How can a helical binder grip a surface crowded with negative charge? This site on phosphoglycolate phosphatase from Fructilactobacillus mixes aspartates and glutamates with amides and hydrophobic side chains, so a partner must balance charge pairing, hydrogen bonding and packing.

Target sequence: MKNFIWDFDGTLFDTYPYMVTAFAKALRKNGIDPIEINPDEIYAQMRIHSLGSAIIKFSALYGIDQERLLKDYRNYEQDEVNLAKPFENVKQVLQLIVANGGKNGLLTHRDDQALHLLEKYDIKKLFTGLVTSKQSFARKPNPESLNYLIKKMNLEVNETAMVGDRELDVAAGNNAGVITILFDFDYMIENDGNPDFIVHSIKEIIPLIKGTQDTV

Starting binder, a 94-residue minibinder: MRRRDDDDDDERRRRRRERYIRLLKSMVKQLVRFLKQLRRAFEKLEEVMDSDPPDKDEIEKLIEPMRRIIRRMERIVEQMEELLEAFEELLEEE

Modelled complex:
């Protein structure tokens, strides 16, 4: 593969532990005793499903207004997620893609914070196309935003991969007709969306990068 | 005339008890999920061990996630015990 479209959370950056901390803080602000909070349940809901589903589930469980819980979560998330770091080898892989004549694109539901974090670690310059929540596209698994990036970056579908950490990322890639790579760093994903490749470390993508390997 | 207040207090206590039971059930569900994760990791480890010679770096990369899962399961078991104690205390307040 020559070109790679990347999810941010749980793919480029290890953000979920910080999101869980922010969520737990939001629950505590809403009067929930720490003994009633299970961080691993929150993590599983976010990793397997989504933040939105976690808000619905835990607001119902604790009798908290959904909009209030989401607002309190977003306040804590801002500071907590700023502490997240890239997964090991992320910069190395992004650089290797560019060095072999490929392009990197970002496809995230996160706002401009994602771009600030890419700049903080000096990797934003390795991207030629960016989609954040600031653009009004249908959410994954709808392929709309991925198709937009493919067109904007002038990518060939058969040489492009979508990389993500959840079934929704794989489904978006399959719906767009690109190659799909699931990054399952903790062996948590059981329903994988039928990806073309499964990796458990970012370094495992290196052999998948197309250079001049077509020579005989 | 505190009957309305008594009825409201009874309802809050009833919902709190239901929440504790629901949390205990969800912790069991999470332990099952973690066991499935460990099984998948052990199956991958078996595949790596079938190589001749087995790749030591791949083995180490598999073991670290397994250790993290085991530590998370330990924390859940501890939390279940604490929640059971809190549930018993709630029943004694009646």

Nothing was measured at the bench: all structures and outcomes were computed. Every mutation was made in the binder, on the best design so far, called the parent.

## Design 1: Leu23 to Phe, Arg72 to Tyr

Leu23, in the binder's first helix, packed against target Glu36. Arg72, in the second, formed a salt bridge with target Asp40 and lay against Tyr43. The double mutant was predicted to bind worse and could not be placed reliably. Added bulk or lost charge could have been responsible.

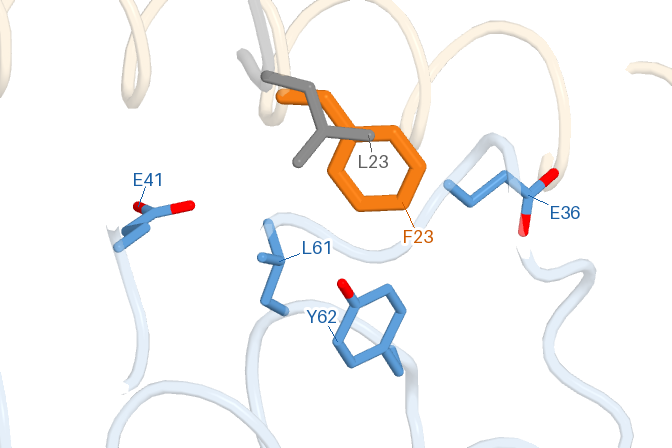
Leu23 to Phe near target Glu36, Glu41, Leu61 and Tyr62, with the old side chain gray, the new one orange and target residues blue. The close-ups each come from a single predicted structure, whose polar contacts are dashed; a bond that most other predictions lack is treated as absent in the text.

## Design 2: Arg72 to Lys

This mutation kept the positive charge facing target Asp40. Predicted affinity was essentially unchanged. Lysine only grazed target Asp40, Tyr43 and Asp186, suggesting that the salt bridge was dispensable. The parent kept arginine.

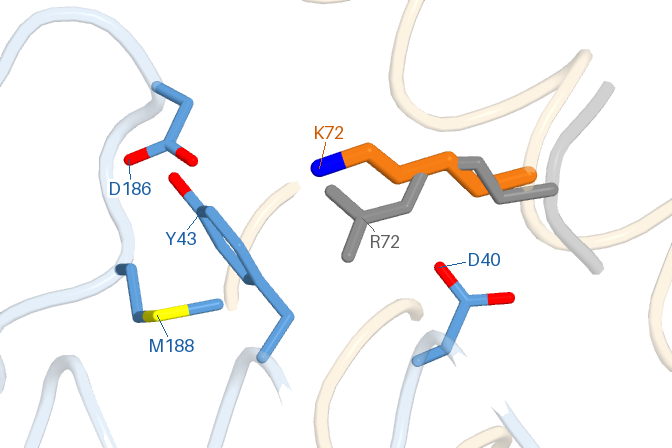
Arg72 to Lys beside target Asp40, Tyr43, Asp186 and Met188.

## Design 3: Leu83 to Asn

Leu83, in the second helix, lightly touched target Ile35. With asparagine, predicted affinity decreased, and no dependable binding pose emerged. A polar amide probably suited this hydrophobic neighbor poorly.

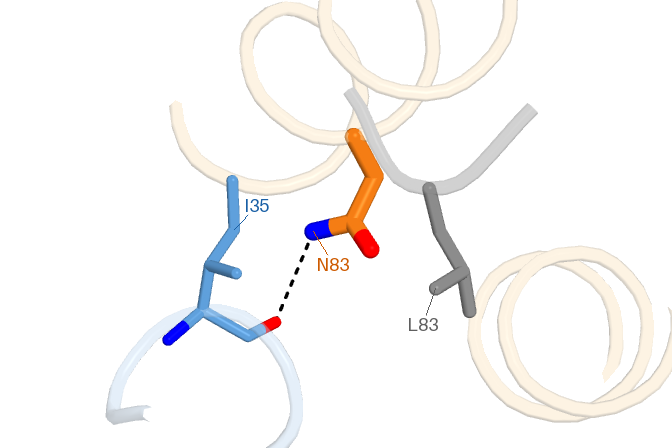
Leu83 to Asn near target Ile35.

## Design 4: Glu82 to Gly

Neighboring Glu82 packed against target Ile35. The mutant was predicted to bind about as well as the parent, which was retained. Glycine hardly reached that isoleucine, so the glutamate's packing apparently contributed little.

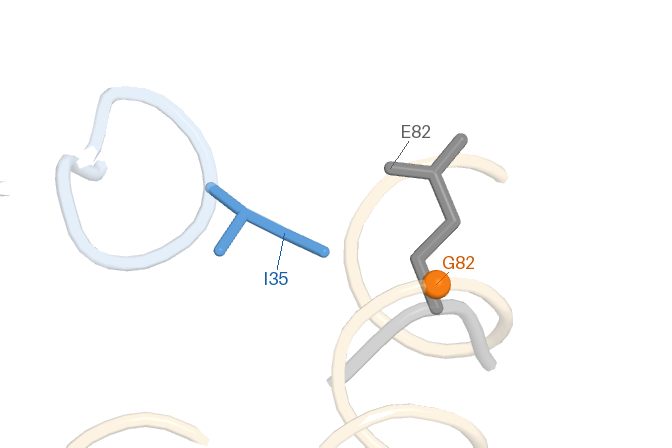
Glu82 to Gly near target Ile35.

## Design 5: Arg19 to Thr

Arg19, in the first helix, made a salt bridge with target Glu36 and rested on Tyr62. This design was predicted to bind worse. Its placement was uncertain, but short, neutral threonine presumably lacked the reach and charge to pair with the glutamate.

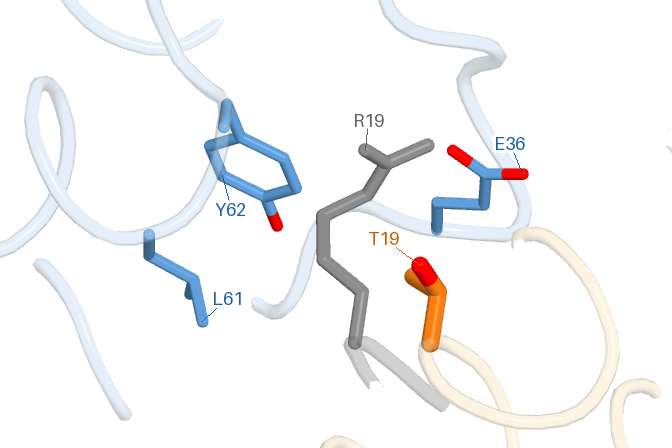
Arg19 to Thr near target Glu36, Leu61 and Tyr62.

## Design 6: Leu23 to Trp

The leucine lying against target Glu36 became a large aromatic residue. Predicted affinity fell, and the complex had no trustworthy pose. Together with design 1, this suggested limited room at position 23.

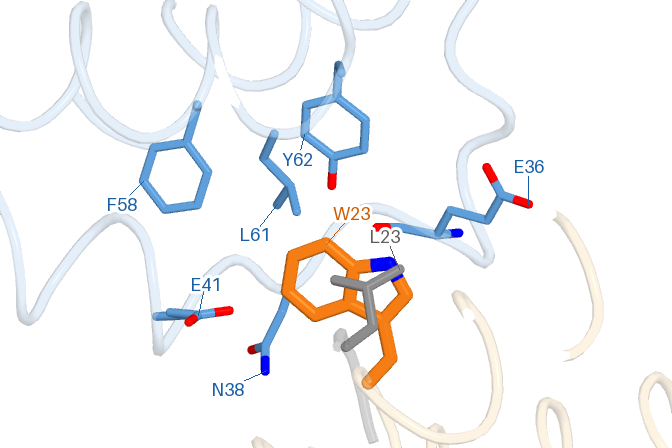
Leu23 to Trp among target Glu36, Asn38, Glu41, Phe58, Leu61 and Tyr62.

## Design 7: Gln30 to Asp, Leu83 to Ile

Gln30, in the first helix, hydrogen-bonded to target Asn38 and the Asp40 backbone, and packed against Asp40 and Glu41. Leu83 skimmed target Ile35. The pair was predicted to bind far better and became the parent.

Ile83 packed against target Ile35. Asp30 kept the bond to target Asn38, though its charge sat near Asp40. Binder Ser26 switched its hydrogen bond from target Glu41 to Asn38, which binder Leu23 now also touched. Better hydrophobic fit and this rearrangement may both have helped, but neither mutation was tested alone.

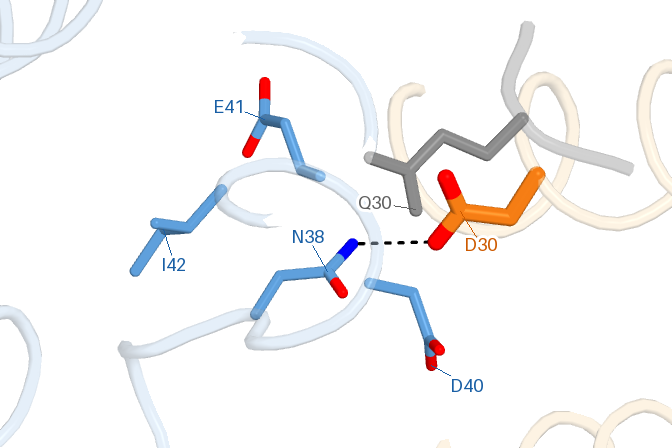
Gln30 to Asp beside target Asn38, Asp40, Glu41 and Ile42.

## Design 8: Glu82 to Ile, Ala86 to Gly

Both residues only brushed target Ile35 in the new parent. Replacing them lowered predicted affinity. Ile82 packed against that isoleucine, but Gly86 made no steady contact, the binder shifted, and its Arg22 lost a salt bridge to target Glu41. Glycine may have loosened the helix, although either mutation could have been the cause.

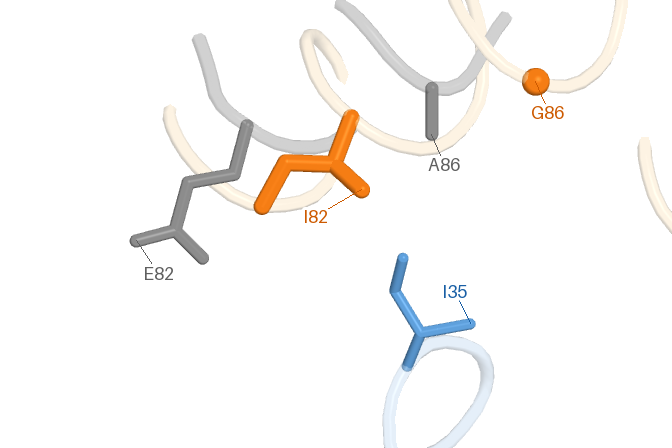
Glu82 to Ile and Ala86 to Gly near target Ile35.

## Design 9: Arg19 to Tyr

Arg19 still packed against target Glu36 and paired with its charge. The tyrosine variant was predicted to bind far worse, with no reliable pose. As with threonine, the missing positive charge was the likely problem, and a larger side chain did not compensate.

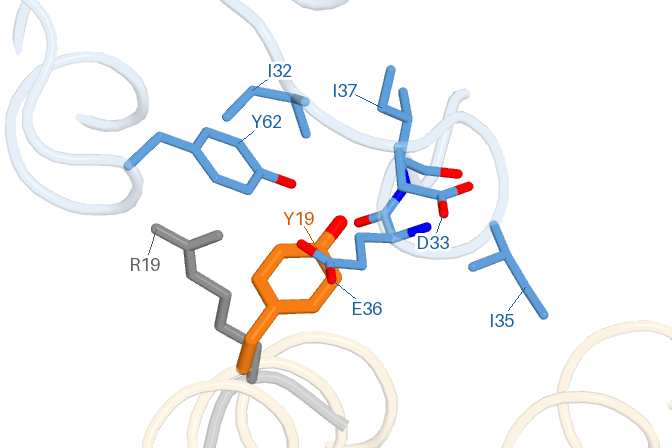
Arg19 to Tyr, overlaid on the parent's pose, near target Ile35, Glu36, Ile37 and Tyr62.

## Design 10: Ser26 to Gly

Ser26, in the first helix, hydrogen-bonded to target Asn38. Predicted affinity decreased sharply. Glycine had no lasting target contact, and the salt bridge from binder Arg22 to target Glu41 also disappeared. The small hydroxyl probably helped position this stretch of helix.

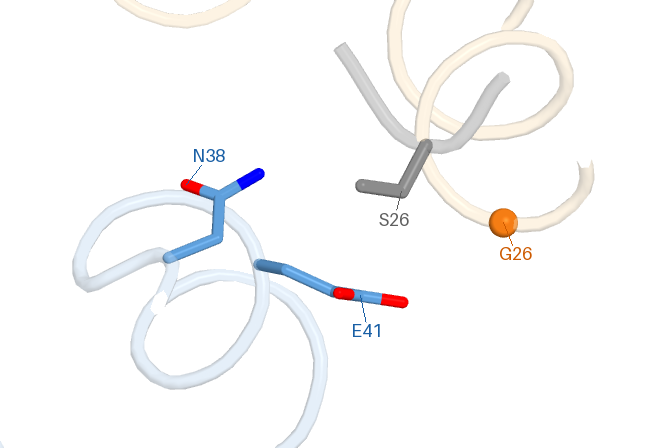
Ser26 to Gly near target Asn38 and Glu41.

## Design 11: Met27 to Thr

The adjacent Met27 made only slight contact with target Asn38. With threonine, the design was predicted to bind worse. Thr27 hydrogen-bonded to target Glu41, but binder Arg22 lost its salt bridge there, and binder Asp30 came near that same negative charge. The new bond apparently did not repay these costs.

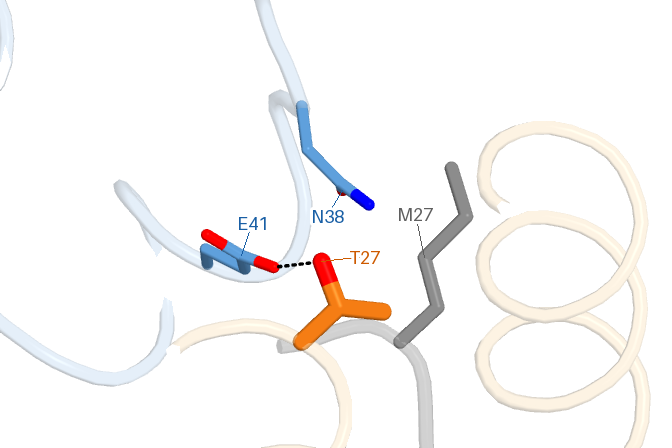
Met27 to Thr near target Asn38 and Glu41.

## Design 12: Arg22 to Ser

Arg22, in the first helix, paired with target Glu41 and packed against Leu61, while lying near positively charged Lys57. Predicted affinity dropped. Serine scarcely reached target Leu61, the pose moved, and binder Ser26 and Asp30 both lost their bonds to target Asn38. Arginine's reach and charge seemed to steady the surrounding contacts.

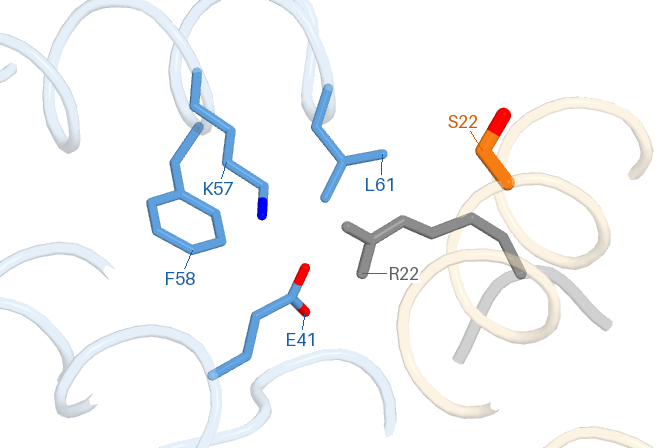
Arg22 to Ser near target Glu41, Lys57, Phe58 and Leu61.

## Design 13: Pro65 to Phe

Pro65, in the second helix, just grazed Phe185 in a target loop. The mutant was predicted to bind better and became the parent. Phe65 packed against target Asp186 and Tyr187. Its ring probably covered surface that proline could not reach, and removing proline may also have favored the helix.

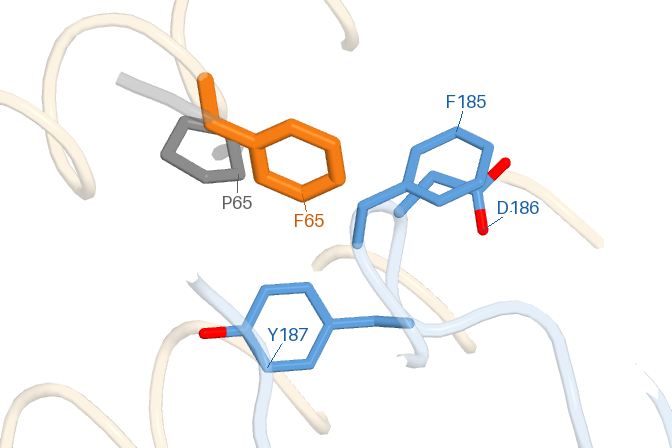
Pro65 to Phe beside target Phe185, Asp186 and Tyr187.

## Design 14: Asp30 to Glu

Asp30 hydrogen-bonded to target Asn38 and lay against Asp40, despite their like charges. Lengthening it left predicted affinity about the same. Glu30 lost the hydrogen bond but packed against target Asp40 and Glu41, perhaps an even trade. Aspartate stayed in the parent.

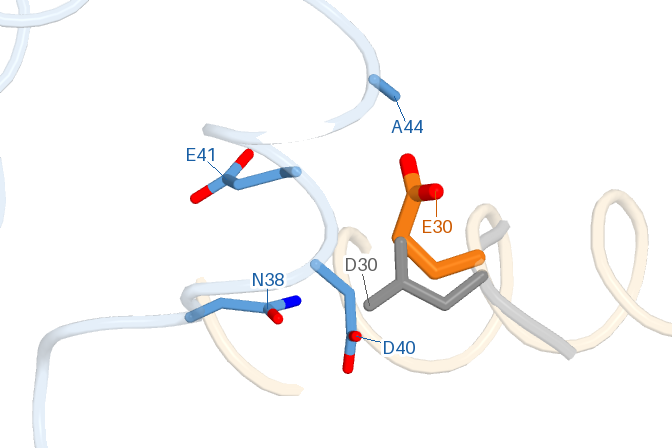
Asp30 to Glu near target Asn38, Asp40, Glu41 and Ala44.

## Design 15: Ser26 to His

In this parent, Ser26 bonded to target Asn38 and packed against Glu41. The histidine design was predicted to bind worse. His26 bonded to target Glu41 instead, while binder Arg22 and Leu23 lost their packing against target Leu61 and Glu36, respectively. Glycine and histidine both gave up the Asn38 bond, suggesting that serine's size and hydroxyl mattered together.

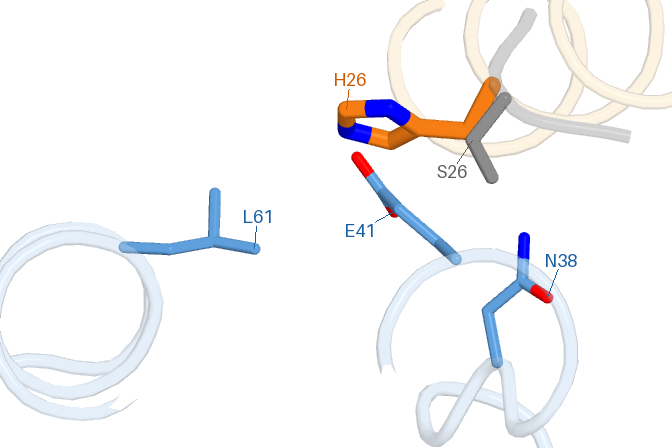
Ser26 to His near target Asn38, Glu41 and Leu61.

## Design 16: Met27 to Tyr

Met27 remained in glancing contact with target Asn38. Predicted affinity increased, and the mutation was kept. Tyr27 packed against that asparagine, and binder Arg19 gained packing against target Glu36, although a few contacts elsewhere were lost. The broad ring probably covered the Asn38 loop better than methionine or threonine could.

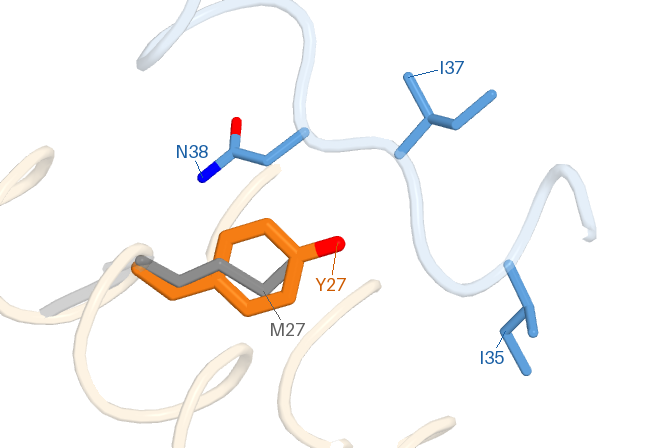
Met27 to Tyr beside target Ile35, Ile37 and Asn38.

## What this target wants

Design 16 was the best overall, combining Met27 to Tyr, Gln30 to Asp, Pro65 to Phe and Leu83 to Ile. It had a confidently modelled interface and was predicted to bind far better than the starting binder.

Final sequence: MRRRDDDDDDERRRRRRERYIRLLKSYVKDLVRFLKQLRRAFEKLEEVMDSDPPDKDEIEKLIEFMRRIIRRMERIVEQMEEILEAFEELLEEE

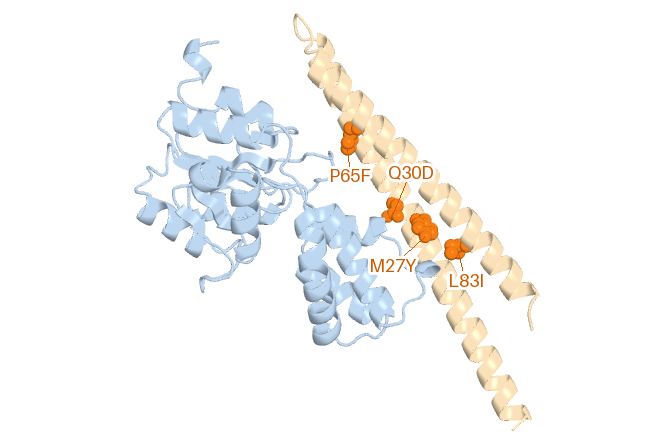
The final complex, with the target pale blue, the binder pale orange and side chains that differ from the start shown as orange spheres.

On the binder's first helix, the predictions favored long, positive side chains: Arg19 facing target Glu36 and Arg22 facing target Glu41. Around target Asn38, they favored a small hydrogen-bonding serine at binder position 26 and an aromatic ring at 27. Position 30 accepted either aspartate or glutamate.

On the second helix, they favored Phe65 against target Asp186 and Tyr187, and a hydrophobic residue at 83 against target Ile35, though isoleucine's own contribution was never isolated. Positions 72 and 82 tolerated lysine and glycine, respectively. The final model also paired binder Lys36 and Arg40 with target Glu190, and binder Lys44 with target Glu204, but those positions went untested.

The predictions argued against neutral replacements for Arg19 or Arg22, large rings at 23, glycine or histidine at 26, threonine at 27 and asparagine at 83. They favored adding packing while preserving the first helix's salt bridges, since a new contact that came with disruption of its neighbors tended to lower predicted affinity.